# Designing a nanobody against an SH3 domain-containing protein from Propionibacteriales

A surface that mixes aliphatic side chains, exposed backbone and charges of both signs poses a chemical problem: a binder must cover the nonpolar groups while compensating the polar ones for the water it displaces. The site considered here, on the histone acetyltransferase Rv0428c-like SH3 domain-containing protein from Propionibacteriales, is such a surface.

Target sequence: MQLTPAHLGERVVVRRILPGESGPSGGPAMTDVLGVLEEWGQDTIRVRRADGLLVEIALADAVSGKPIPPPPQPHRRRRPAPE

Starting nanobody: QVQLVESGGGSVQAGGSLRLSCAASGYTSSINFMAWFRQAPGKGDERVAVINTRSGNTNYADSVKGRFTISQDNAKNTVYLQMNSLKPEDTALYYCASWRIGRDLRLYYNWGQGTQVTVSS

Folding the sequences together gives this model.
Amino acid sequence: MQLTPAHLGERVVVRRILPGESGPSGGPAMTDVLGVLEEWGQDTIRVRRADGLLVEIALADAVSGKPIPPPPQPHRRRRPAPE
Amino acid sequence: QVQLVESGGGSVQAGGSLRLSCAASGYTSSINFMAWFRQAPGKGDERVAVINTRSGNTNYADSVKGRFTISQDNAKNTVYLQMNSLKPEDTALYYCASWRIGRDLRLYYNWGQGTQVTVSS
Repeated sequence: MQLTPAHLGERVVVRRILPGESGPSGGPAMTDVLGVLEEWGQDTIRVRRADGLLVEIALADAVSGKPIPPPPQPHRRRRPAPE
Repeated sequence: QVQLVESGGGSVQAGGSLRLSCAASGYTSSINFMAWFRQAPGKGDERVAVINTRSGNTNYADSVKGRFTISQDNAKNTVYLQMNSLKPEDTALYYCASWRIGRDLRLYYNWGQGTQVTVSS
């Protein structure tokens, strides 16, 4: 999984297992959670969706995850070009 | 709009300590995160510490774990960076940032001007 605690506060997508649900082929059901990574705990993460829902995901259930293209580096946006 | 002002930088011998402050003013109730960044000569920007101002959840760069601590005083809208066991490689311009999450997941950033930290061997 590319997602790490260093992405705290950034926009992310997480593919997660839905506990207690079966997928179309009989394995575990999965879904993608798109939002901002608000918390990275010892064994869970929390992602805030655009609709305001805070989704708690056990790290054991996080199949994959990655940051969505980050904003420009903050320092560069504060340094106007001299020219 | 949010304004950020850093203070507490200076010169210190290796092994010493400094405490940086970042005071926020303006629409501070909208802030979701605050962080400390640094830029050392010849290197890119590094986020050294971040705090979720609502939950208190934190994260640190590997280069500062165990030596630096981010904390907050919500009554003063201020975050701190306690820097212990300072090394010459910690020499950098340190600056703080804040951001809020908009309803379409856009991140709205504000930046401080920075405070210089110099660590001598």

All structures are predicted, and every effect comes from comparing modelled interfaces rather than from measurement. Each candidate carries replacements in the nanobody and is judged against the template, the best design so far. Numbering runs sequentially along each chain and follows no antibody scheme.

(1) The first candidate is W99Y/L105D, in CDR3. Binder W99 hydrogen-bonds to the backbone of target G9, while binder L105 rests against target R11, L34, G35 and A50. The result is a predicted loss. No reliable binding mode emerges; losing the indole or burying a carboxylate could be responsible.

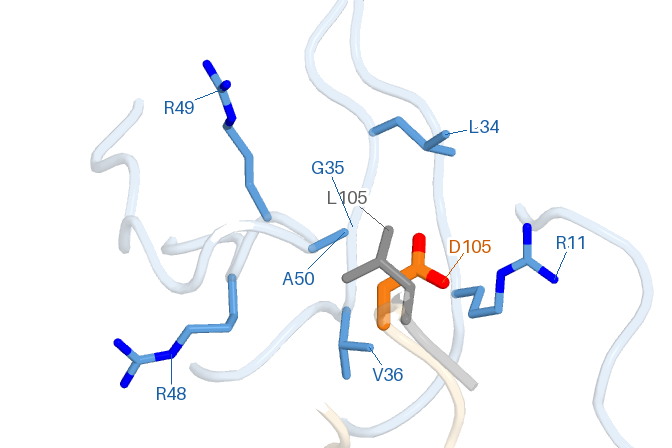
L105D beside target R11, L34, G35 and A50, with the old side chain gray, the new one orange and target residues blue. Each close-up shows one of several predicted models, with close polar atoms joined by dashes; the discussion ignores those that don't recur across predictions.

(2) In N57Q/R103E, the CDR2 asparagine touches target E39 and hydrogen-bonds to the backbone of target W40, whereas the CDR3 arginine only grazes target A50. Predicted affinity is higher, and this becomes the template. Binder Q57 keeps both contacts and adds target L8, binder E103 finds no steady partner, and binder L107 gains target R11. Glutamine's longer reach is a plausible cause, although neither replacement is isolated.

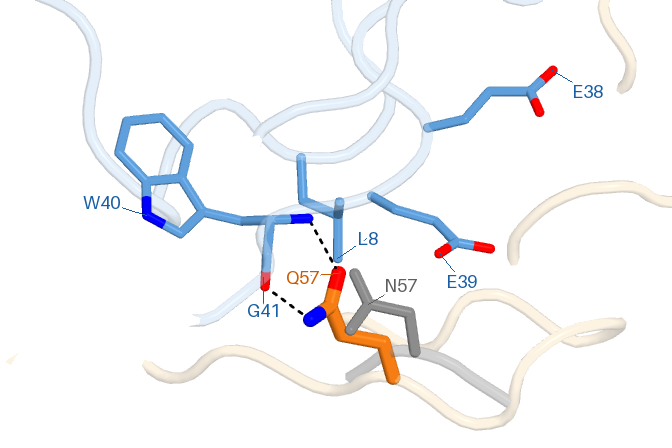
N57Q with target L8, E39 and W40.

(3) Q57L exchanges that glutamine, which touches target L8, E39 and W40, for a hydrocarbon side chain. A large predicted loss follows. The nanobody can no longer be placed with confidence, suggesting that this position needs a polar group to meet the target backbone.

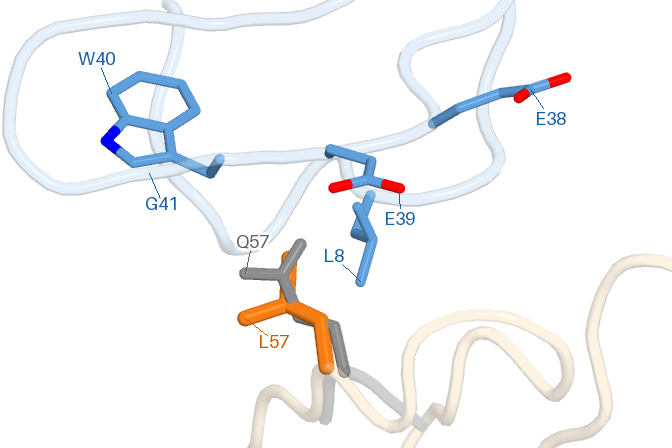
Q57L near target L8, E39 and W40.

(4) N59L/I101L alters a CDR2 asparagine lying against target P5 and a CDR3 isoleucine lying against target V36 and E38. Predicted affinity is much lower. The modelled complex is too uncertain to show new contacts or to tell which leucine is at fault.

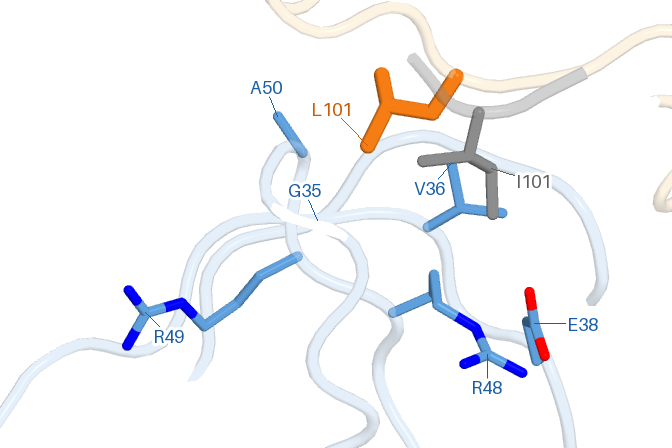
I101L with target V36, E38 and R48.

(5) L105T shortens a side chain that now contacts target R11, L34, G35, R49 and A50. Predicted affinity is essentially unchanged, and the template stays. Threonine retains only target G35 and A50, so the leucine's wider contacts appear to contribute little.

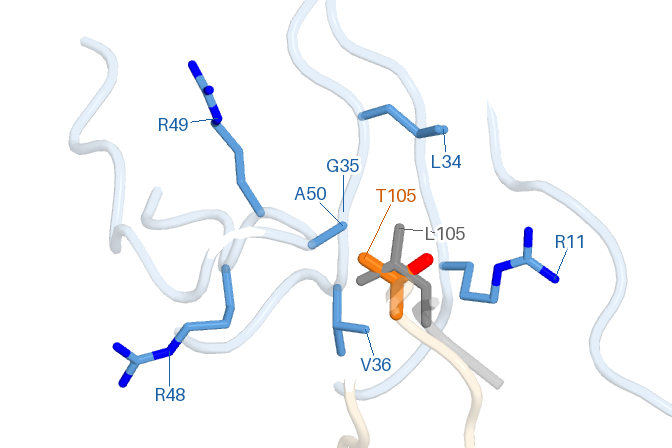
L105T among target R11, L34, G35, R49 and A50.

(6) F33Y/L105I changes the branching of the same leucine and adds a hydroxyl to the CDR1 ring that covers target L8, G9 and E38. The pair is expected to hurt greatly. No dependable arrangement is found. Since position 105 tolerates threonine, suspicion falls on the hydroxyl, although isoleucine is not cleared.

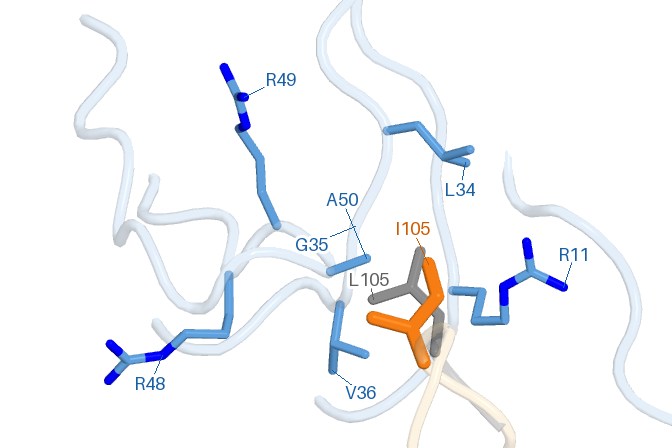
L105I beside target R11, L34, G35 and A50.

(7) F33W enlarges the ring over target L8, G9 and E38. Predicted affinity is lower. Tryptophan also reaches target V36 and L37, but the nanobody shifts: binder V50 leaves target L8, and binder R54 approaches the like-charged target R48. The extra bulk probably disturbs more than it adds.

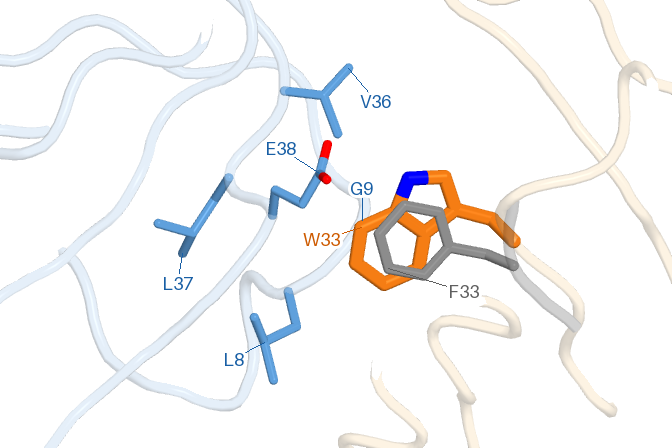
F33W with target L8, G9, V36, L37 and E38.

(8) I101S puts a small polar residue where isoleucine meets target V36 and E38. It brings a predicted gain and enters the template. Serine keeps both neighbours, adds target R48 and hydrogen-bonds to target E38. As the nanobody resettles, binder N32 also bonds to that glutamate, and binder N59 to the backbone of target P5. A hydroxyl likely suits the carboxylate better than a hydrocarbon does.

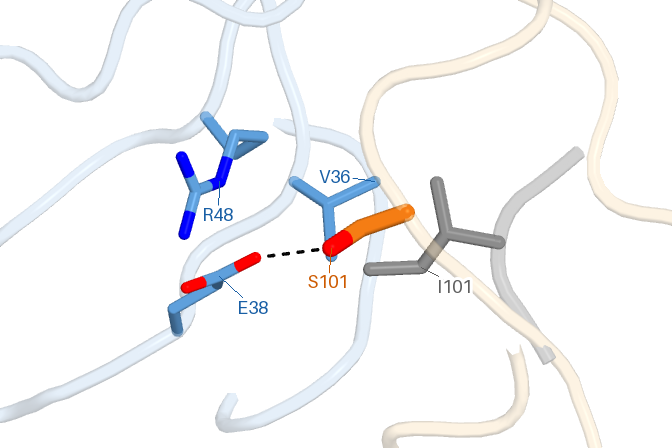
I101S near target V36, E38 and R48.

(9) N32Y/N59L removes those two amides, one bonded to target E38, the other bonded to target P5 and touching target L8. The predicted loss is large. No credible complex remains to inspect. Both candidates containing N59L fare badly, which hints at a need for polarity there, but it is never tested alone.

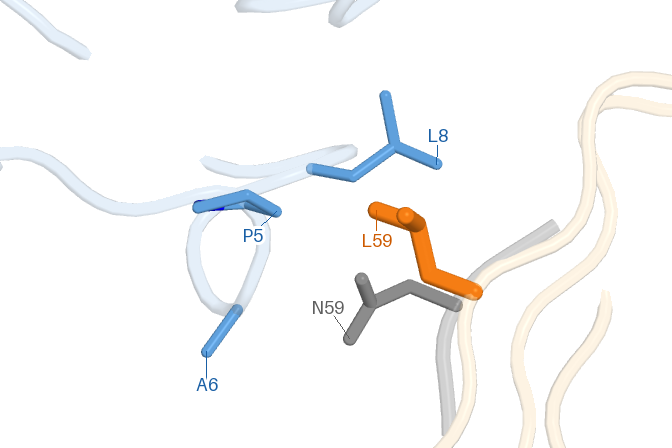
N59L with target P5, A6 and L8.

(10) V50L lengthens a CDR2 side chain that sits against target L8. This is expected to hurt. Leucine keeps that contact, but the nanobody moves, binder F33 loses target L8, and binder N32 and S101 lose their hydrogen bonds to target E38. The space seems better fitted to valine.

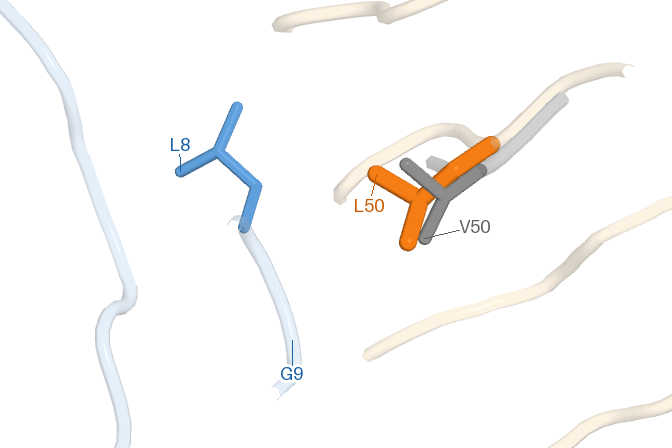
V50L beside target L8 and G9.

(11) S101E substitutes an acid for the serine that touches target V36 and R48 and bonds to target E38. Predicted affinity is far lower. In a shifted complex, glutamate touches only target V36, and the bond from binder N32 also disappears. Repulsion from target E38, together with greater size, is the likely cause.

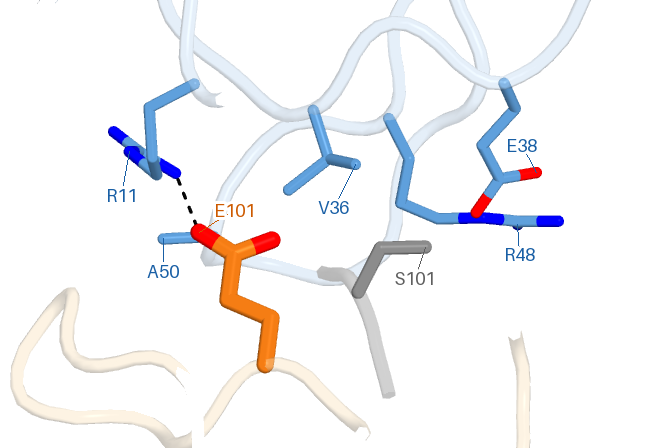
S101E among target R11, V36, E38 and R48.

(12) Q57S/N59S shortens two CDR2 amides that both touch target L8 and bond to the backbone of target W40 and P5, respectively. The outcome is a predicted loss. Binder S59 preserves its bond, while binder S57 bonds to target E39 instead, and neither reaches target L8. The nanobody shifts, gaining a salt bridge from its R47 to target E10 but losing hydrogen bonds to target E38, apparently a poor exchange.

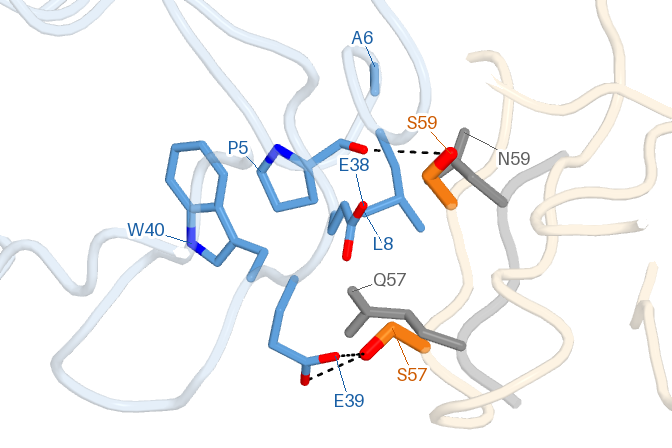
Q57S/N59S with target P5, L8, E39 and W40.

(13) G102Q adds a side chain to a CDR3 glycine whose backbone hydrogen-bonds to that of target G52. The replacement is expected to help and is carried forward. Glutamine lies against target A50 and G52 and bonds to the backbone of the former. This seems to outweigh the loss of binder N32's bond to target E38 and of binder L105's contacts with target L34 and A50.

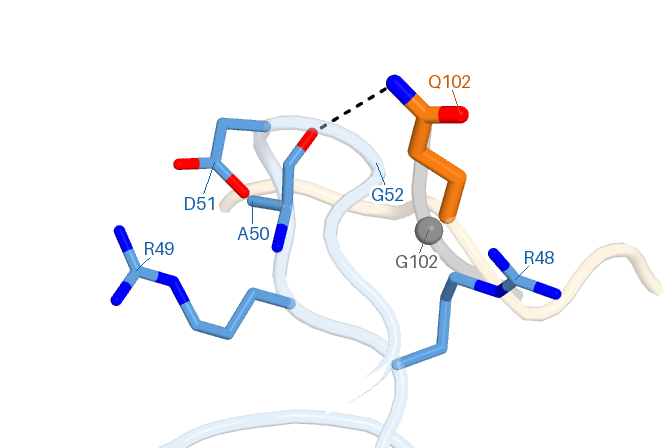
G102Q near target A50, D51 and G52.

(14) S101V/L105T replaces the serine bonded to target E38 and a leucine whose backbone now bonds to target R11. Predicted affinity is much lower. Valine touches target V36 and R48 but not E38; threonine keeps the backbone bond and touches target A50, while binder Q102 loses its contacts. Because L105T is neutral on an earlier template, the missing serine hydroxyl is the likelier cause, though not a proven one.

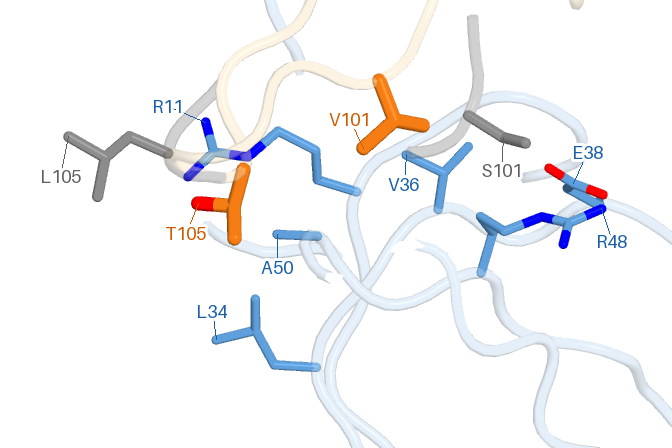
S101V/L105T with target R11, V36, E38, R48 and A50.

(15) F33V/T58D removes the ring covering target L8, G9 and E38, and charges a CDR2 position that only brushes target L8. A large predicted loss results. The nanobody's placement becomes uncertain. Loss of the aromatic surface is a reasonable explanation, but the aspartate may contribute.

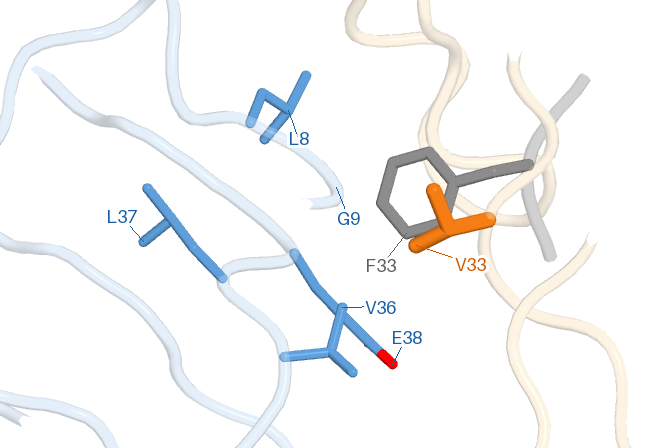
F33V beside target L8, G9 and E38.

(16) Q57E/L107N changes the glutamine against target L8, E39 and W40 and a CDR3 leucine against target E10 and R11. The combination is expected to hurt severely. Glutamate keeps the glutamine's contacts but brings negative charge close to target E39. Asparagine merely skims target R76, and binder L105 loses its backbone bond to target R11. Repulsion and lost packing may both matter.

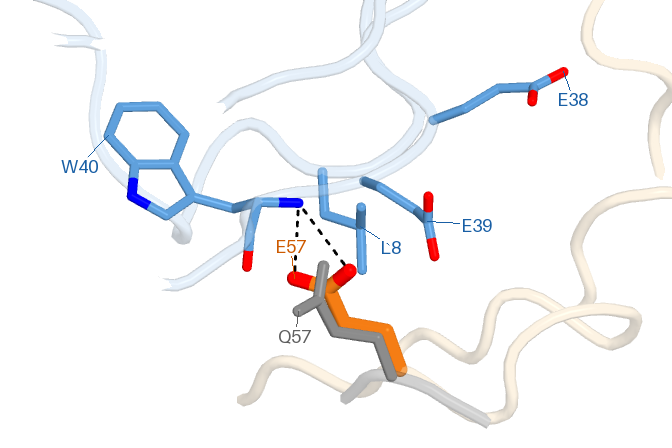
Q57E with target L8, E38, E39 and W40.

The best design overall is candidate 13, which carries N57Q/I101S/G102Q/R103E. Its predicted affinity is far higher than that of the starting nanobody, and its interface is modelled with confidence.

Final nanobody: QVQLVESGGGSVQAGGSLRLSCAASGYTSSINFMAWFRQAPGKGDERVAVINTRSGQTNYADSVKGRFTISQDNAKNTVYLQMNSLKPEDTALYYCASWRSQEDLRLYYNWGQGTQVTVSS

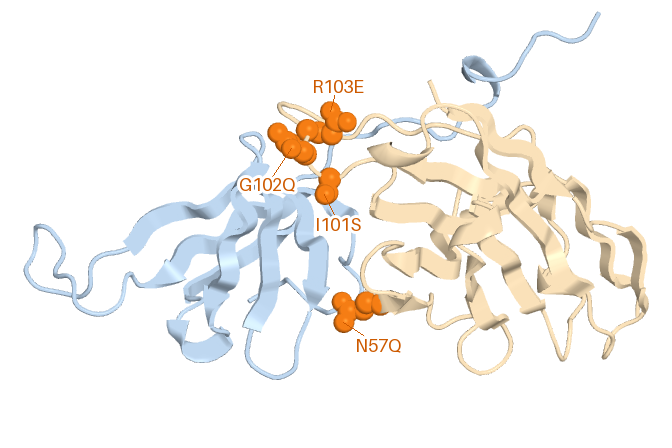
The whole final complex, with the target pale blue, the binder pale orange and the side chains that differ from the start as orange spheres.

The predictions favor a binder that fits closely around target L8 and G9 and offers neutral hydrogen-bonding groups to the nearby acids and backbone. Binder F33 and V50 supply nonpolar contact at their original size, while binder R47, N52, N59 and W99 engage the target backbone. The preferred residue at binder position 57 is glutamine, which spans target L8 and W40. Position 101 favors a small hydroxyl for target E38, and position 102 a glutamine that reaches target A50. Binder L107 covers target E10 and R11, whereas position 105 accepts threonine in at least one setting.

The predictions argue against extra bulk at binder positions 33 and 50, against hydrocarbon or acidic side chains at 57 and 101, and, less certainly, against leucine at 59. On this surface, a new contact is expected to help only if the surrounding fit largely survives it.